Student: The target is a transthyretin-like family protein from Rhabditida, possibly just one domain: MIGKTFLLLTLTFIVGTAMPLGKAVGAKGKLLCKGKPEFEVSVKLWDDGGPELDDKLAETATDSEGRFQLEGHMFGSIMDPKITIDHDCDDSWPCQRRLTIYIPDSFVDKGRRPLFLYDAGVIELSGEFGGEKRDCIH

The starting binder is a nanobody: QVKLEESGGGLVQAGGSLRLSCAASGSTSGIYLMGWFRQAPGKEREFVADIVFITRRTYYADSVKGRFTIYRDNYKNTVYLQMNSLKPEDTAVYYCNAEDSDTELEYWGQGTQVTVSS

Predicted structure:
Amino acid sequence: MIGKTFLLLTLTFIVGTAMPLGKAVGAKGKLLCKGKPEFEVSVKLWDDGGPELDDKLAETATDSEGRFQLEGHMFGSIMDPKITIDHDCDDSWPCQRRLTIYIPDSFVDKGRRPLFLYDAGVIELSGEFGGEKRDCIH
Amino acid sequence: QVKLEESGGGLVQAGGSLRLSCAASGSTSGIYLMGWFRQAPGKEREFVADIVFITRRTYYADSVKGRFTIYRDNYKNTVYLQMNSLKPEDTAVYYCNAEDSDTELEYWGQGTQVTVSS
């Protein structure tokens, strides 16, 4: 009884001082428009989790070389991580095109930092992509 | 379990430098992230810097960017925090922190005092 009682008490105290880790994910890539780097393109990182709206984990914009890198974390689970890219490459309409890229679950890590960033590669935005949407009224 | 031991704290004049060390011992194979937090009297503990162990990717609080550098020894479970251009507002107890992916827990050191006189 003493051994079980002391173990239970120490486990409660350890749990009371120990903090469970959340989950983290990130991505990087390079955006081109007709072969040229696309500057200041909005890239957002999301978790498409549960019956509620998507949780935004991070947001950035591409640099002068068209590069982006972002990462985020949250308490709880990350179920279906994705990035969205809002751009108007080769587009005469007033609203932006949204490209969505899902991140493989293997890039979700325990803790506040991802071990590796998902490399989306070099993306030529002037093409057409499956699942691409327009984010405007026209 | 993981045990973290900080060293290198002390008293330094503004504009000076210090290097903190944190050595991890015990069951360290699951450690993937180590870093530093600090707590000034009457304030909440705040993030300073951390490093992802395998990739060596680093992160810094805005207040220390350009002045502090975190790095890891290749062959030891030791991280260092090089603190340059120190300011009185950097005065705090600096705590080492580690996150372990196998146990899914974080661990803390006992802290080391850094005091920057004006």

Where do they meet?

Tutor: Numbering each chain sequentially, the site spans target loop residues I14, G16 to P20 and D109 to L117, plus strand residues Q69 and E71. All structures and binding effects here are computed, not measured.

Student: Any binding penalty from D50S with N97Y?

Tutor: Yes, a large predicted penalty. Binder D50, in CDR2, forms salt bridges with target R112 and R113, while N97, in CDR3, hydrogen-bonds to R112. The variant has no reliable pose, perhaps because serine cannot balance those charges and tyrosine crowds them.

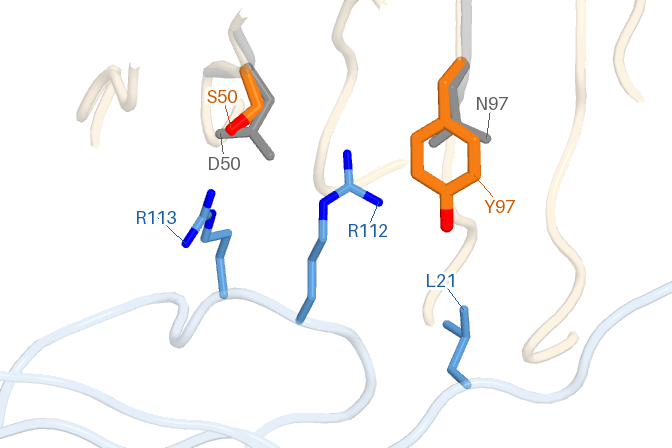
D50S and N97Y overlaid on the earlier pose near target R112 and R113, with old side chains gray, new ones orange and target residues blue. These views use one predicted model apiece and draw its polar contacts as dashes; a bond that most other predictions lack is treated as absent in the text.

Student: Does D50N with V52I reduce binding?

Tutor: Yes, sharply, in the prediction, leaving no trustworthy pose. Asparagine keeps aspartate's shape without its charge, while isoleucine enlarges a CDR2 side chain resting against target R113 and L115. Either could be responsible.

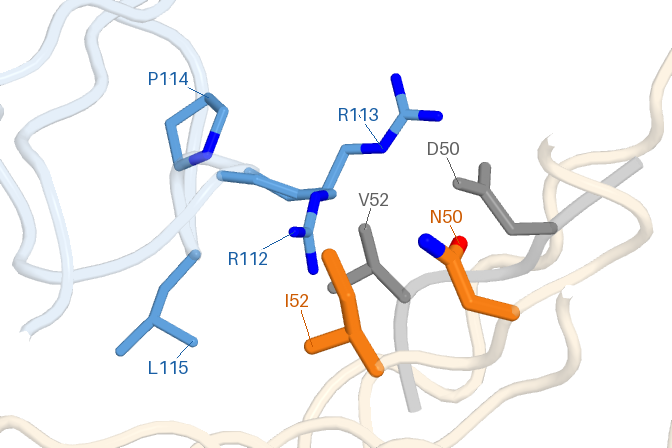
D50N and V52I near target R112, R113 and L115.

Student: Is D50P with R57F a gain-of-affinity pair?

Tutor: No, predicted affinity plummets, and the pose is uncertain. Proline removes the acid, and phenylalanine cannot replace the hydrogen bonds from CDR2's R57 to the backbone of target P114 and L115.

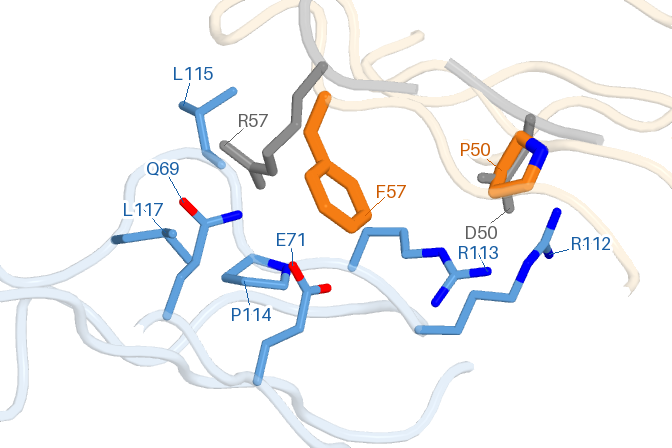
D50P and R57F overlaid on the earlier pose near target R112 to L115.

Student: Would Y32F with Y59F be worth keeping?

Tutor: Not especially; modelled binding barely changes, so the start remains the running best. In CDR1, F32 gives up hydrogen bonds to the backbone of target K110 and R112 and touches target L21 instead. In CDR2, F59 loses its bond to target E71 but still lies against E71 and R113. Both hydroxyls seem dispensable here.

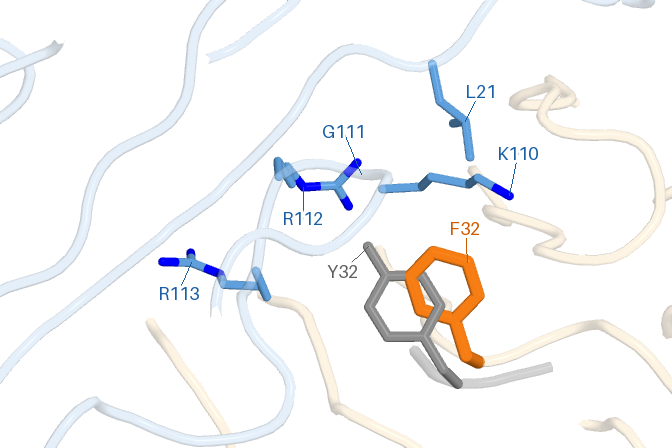
Y32F near target L21, K110 and R112.

Student: Could you check whether D50W with R57Y gives the target a stronger partner than the running best?

Tutor: No, a far weaker one is predicted, with no dependable pose. Tryptophan puts uncharged bulk beside the target's arginines, and tyrosine may be unable to reproduce R57's backbone bonds.

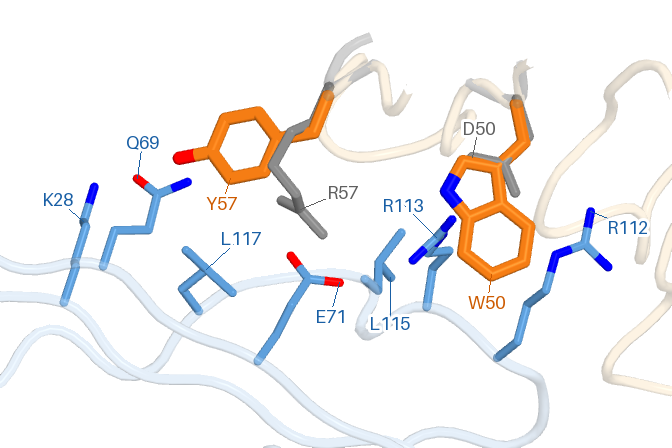
D50W and R57Y overlaid on the earlier pose near target R112, R113 and L115.

Student: What verdict would you give L33W with R57Y?

Tutor: Unfavourable; computed binding falls steeply and the pose is unresolved, even with D50 intact. CDR1's L33 nestles against target R112 and R113, where tryptophan may not fit, though losing R57 could also explain it.

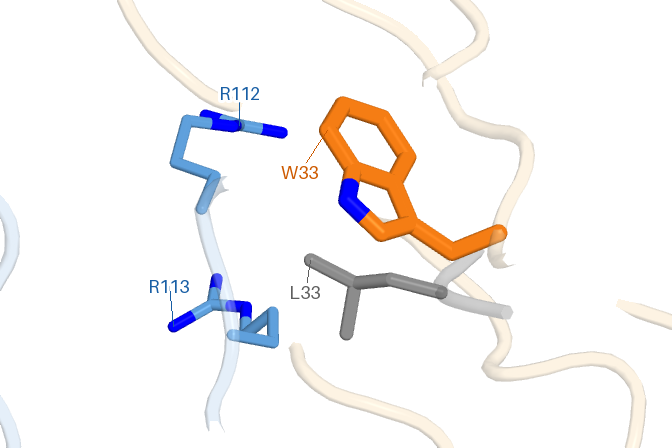
L33W beside target R112 and R113.

Student: Any penalty from R57L with Y59D?

Tutor: Yes, a heavy predicted one, without a credible pose. Leucine's side chain cannot hydrogen-bond, and aspartate replaces the ring against target E71 and R113 with a charge that E71 may repel.

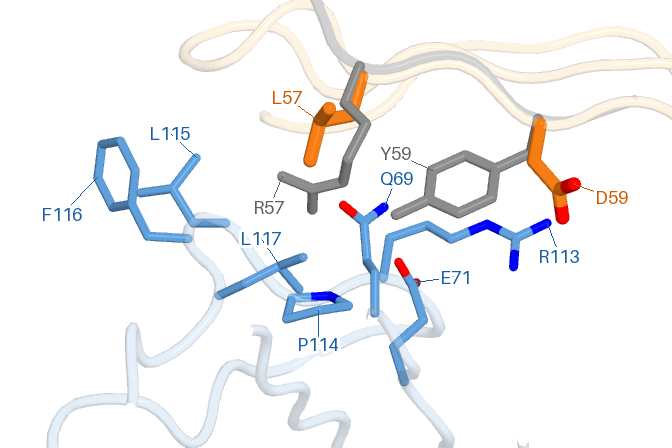
R57L and Y59D overlaid on the earlier pose near target E71 and R113 to L115.

Student: Does E99Q with S101L reduce binding?

Tutor: No, it increases predicted binding, and this CDR3 pair becomes the running best. Q99 gives up the salt bridge with target R112 but keeps the backbone hydrogen bond and adds contact with target G111. L101 leans on target K110, which serine only grazed. Binder E106 now pairs with R112, perhaps compensating, and Y32 bonds to target R113's backbone. Neither swap can take sole credit.

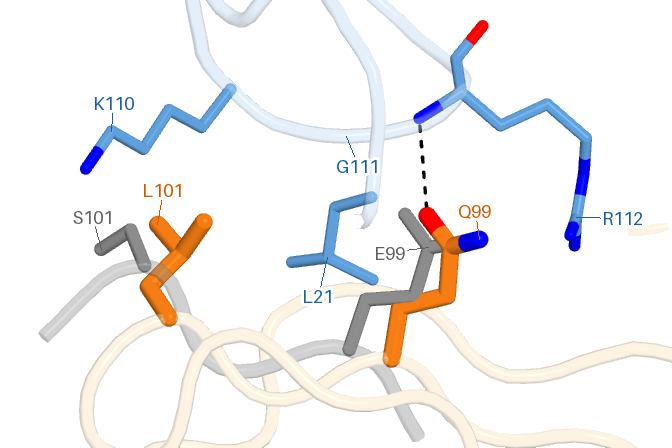
E99Q and S101L near target K110, G111 and R112.

Student: Is V52P with D100M a gain-of-affinity pair?

Tutor: No, expected affinity drops greatly, and no convincing pose emerges. Binder V52 rests on target R113, whereas CDR3's D100 only brushes target L21. Proline may distort CDR2, but methionine could contribute too.

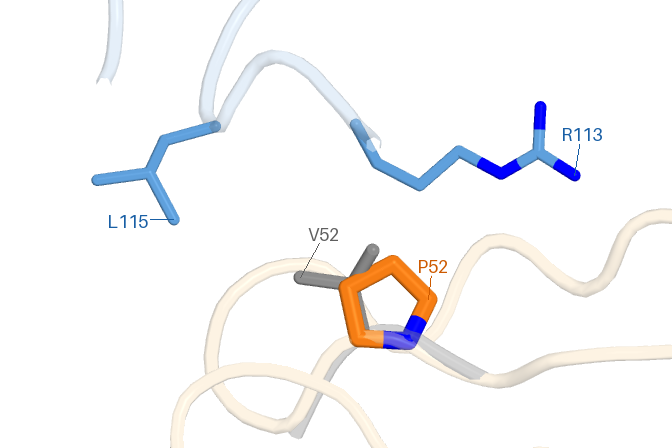
V52P overlaid on the earlier pose near target R113 and L115.

Student: If F53L and D102L were adopted, would they be worth keeping?

Tutor: Yes, predicted binding improves greatly, making this the running best. Neither position, in CDR2 and CDR3 respectively, steadily touches the target before or after, so their own contacts don't explain it. The loops may settle differently: binder Y32 gains packing against target R113, V52 against L115 and I54 against F116, while binder L101 leaves target K110.

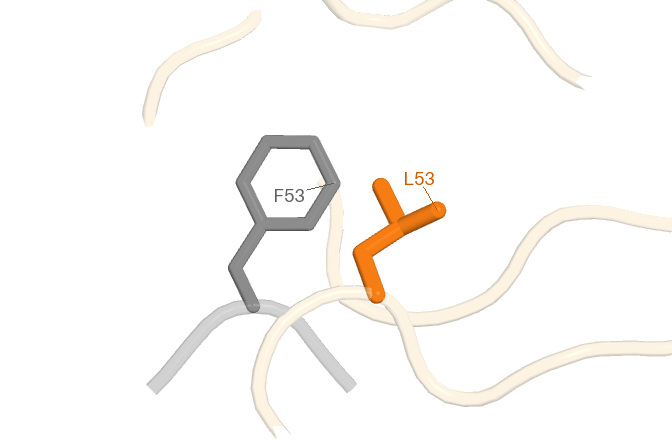
F53L, with no target residue close enough to draw.

Student: Do N97D and Q99W give the target a stronger partner?

Tutor: No, a much weaker one in the model. D97 turns a hydrogen bond with target R112 into a salt bridge, but W99 loses glutamine's bond to that residue's backbone and lies against target L21 and G111. Binder Y32 also loses packing on target R113. The added charge pair evidently cannot compensate.

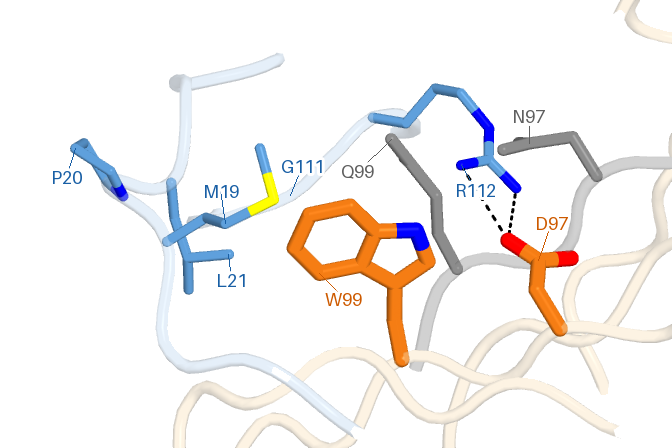
N97D and Q99W near target L21, G111 and R112.

Student: What is your verdict on Q99Y with L101E?

Tutor: Unfavourable; predicted binding goes far down. Y99 leaves target R112 for L21, K110 and G111, and binder Y32 loses its hold on both target arginines. Binder L101 sits against target D109 and L115, so glutamate there puts like charges together, probably adding repulsion.

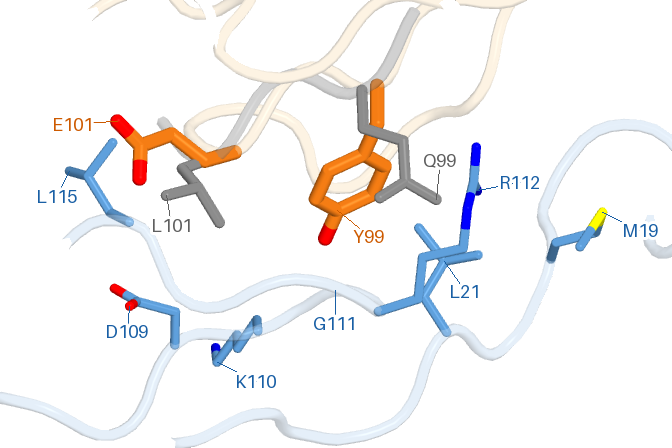
Q99Y and L101E near target D109, R112 and L115.

Student: Any binding cost from R57Y with Q99Y?

Tutor: Yes, a large computed cost. In the running best, R57 forms a salt bridge with target E71 and bonds to target P114's backbone. Y57 does neither, merely touching target F116 and L117. Y99 keeps target M19 but loses R112. New contacts elsewhere apparently cannot replace these polar links.

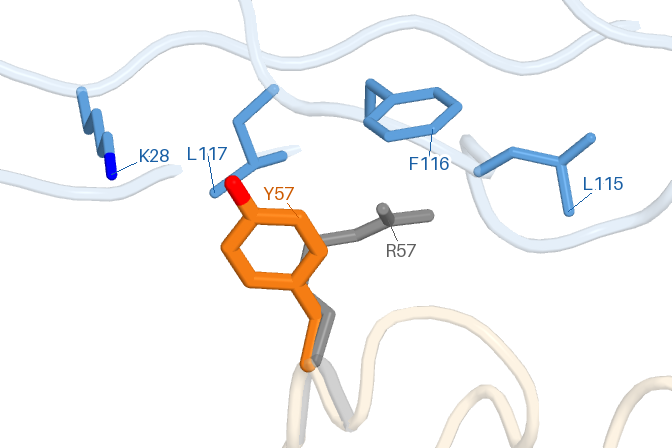
R57Y near target F116 and L117, with the old binder laid onto the new pose.

Student: Does T55I with E106D reduce binding?

Tutor: Yes, it is predicted to, though less drastically. CDR2's I55 touches target F116 as threonine did, but neighbouring I54 loses that contact. CDR3's shorter D106 touches target L21, giving up M19 and a backbone-to-backbone bond with T17. That suggests a shifted loop.

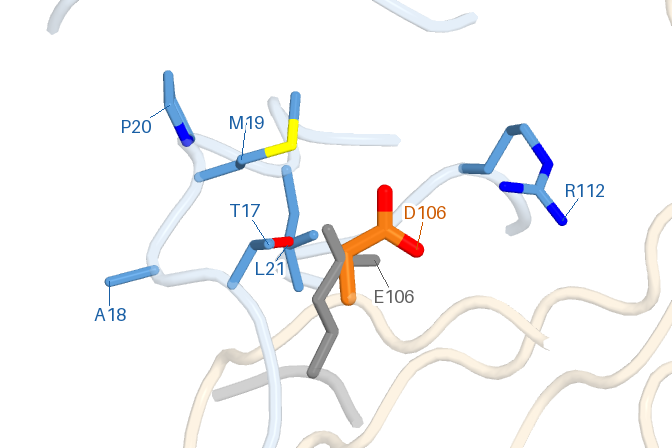
E106D near target T17, M19 and L21.

Student: Is D50G with D100Y a gain-of-affinity pair?

Tutor: No, modelled affinity falls sharply, with no reliable pose. Binder D100 scarcely reaches target M19, whereas glycine at 50 removes both salt bridges, making it the likelier cause.

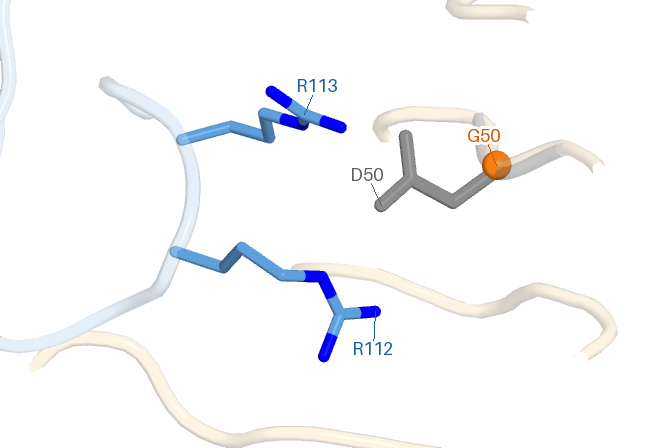
D50G overlaid on the earlier pose near target R112 and R113.

Student: Would Q99F with L105P be worth keeping?

Tutor: No, predicted binding declines steeply. F99 still touches target R112 but loses the backbone bond, and binder Y32 again loses packing on target R113. In CDR3, P105 trades leucine's contacts with target G16 and T17 for L21, perhaps by bending the loop.

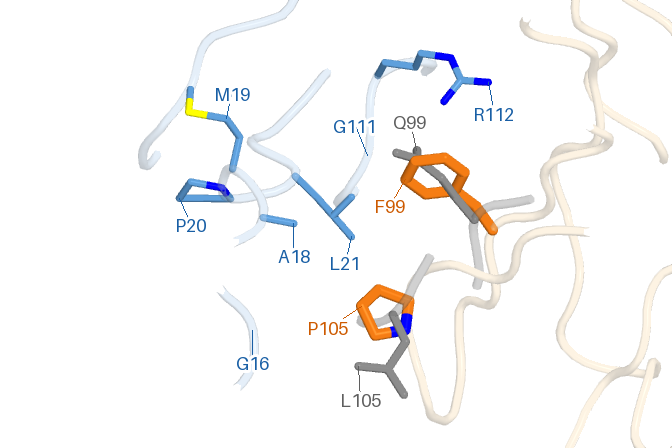
Q99F and L105P near target G16, L21 and R112.

Student: Which design is best overall?

Tutor: The one carrying F53L, E99Q, S101L and D102L. It is predicted to bind far better than the start, with moderate confidence in its interface: QVKLEESGGGLVQAGGSLRLSCAASGSTSGIYLMGWFRQAPGKEREFVADIVLITRRTYYADSVKGRFTIYRDNYKNTVYLQMNSLKPEDTAVYYCNAQDLLTELEYWGQGTQVTVSS

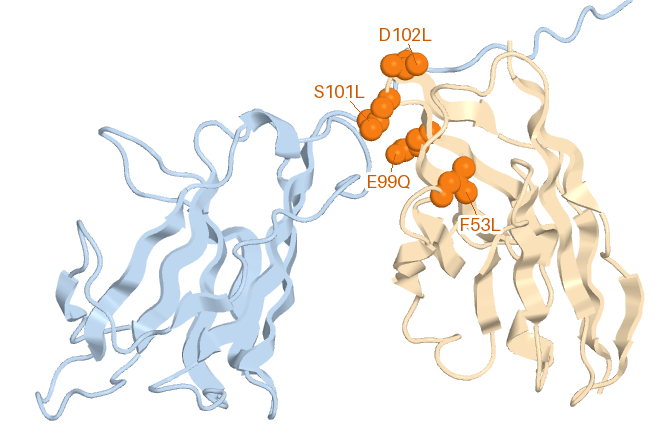
The final complex, with the target pale blue, the binder pale orange and changed side chains as orange spheres.

Student: What does this target want from a binder?

Tutor: The predictions favour surrounding target R112 and R113 with an acid at binder position 50, hydrogen-bonding side chains at 97 and 99, and packing from Y32, L33, framework F37, V52 and Y59. They favour arginine at 57 for target E71 and P114, I54 and T55 against target F116, and E104 to Y107 along target G16 to M19, with E104 also pairing with target K110. Leucines at 53, 101 and 102 belong to favoured pairs, though only L101 steadily touches the target.

Every variant that replaces D50 or R57, or puts an aromatic ring at 99, fares far worse in the predictions. Swaps always come in pairs, so individual blame remains an inference, but those are the changes to avoid, along with acids facing target E71 or D109.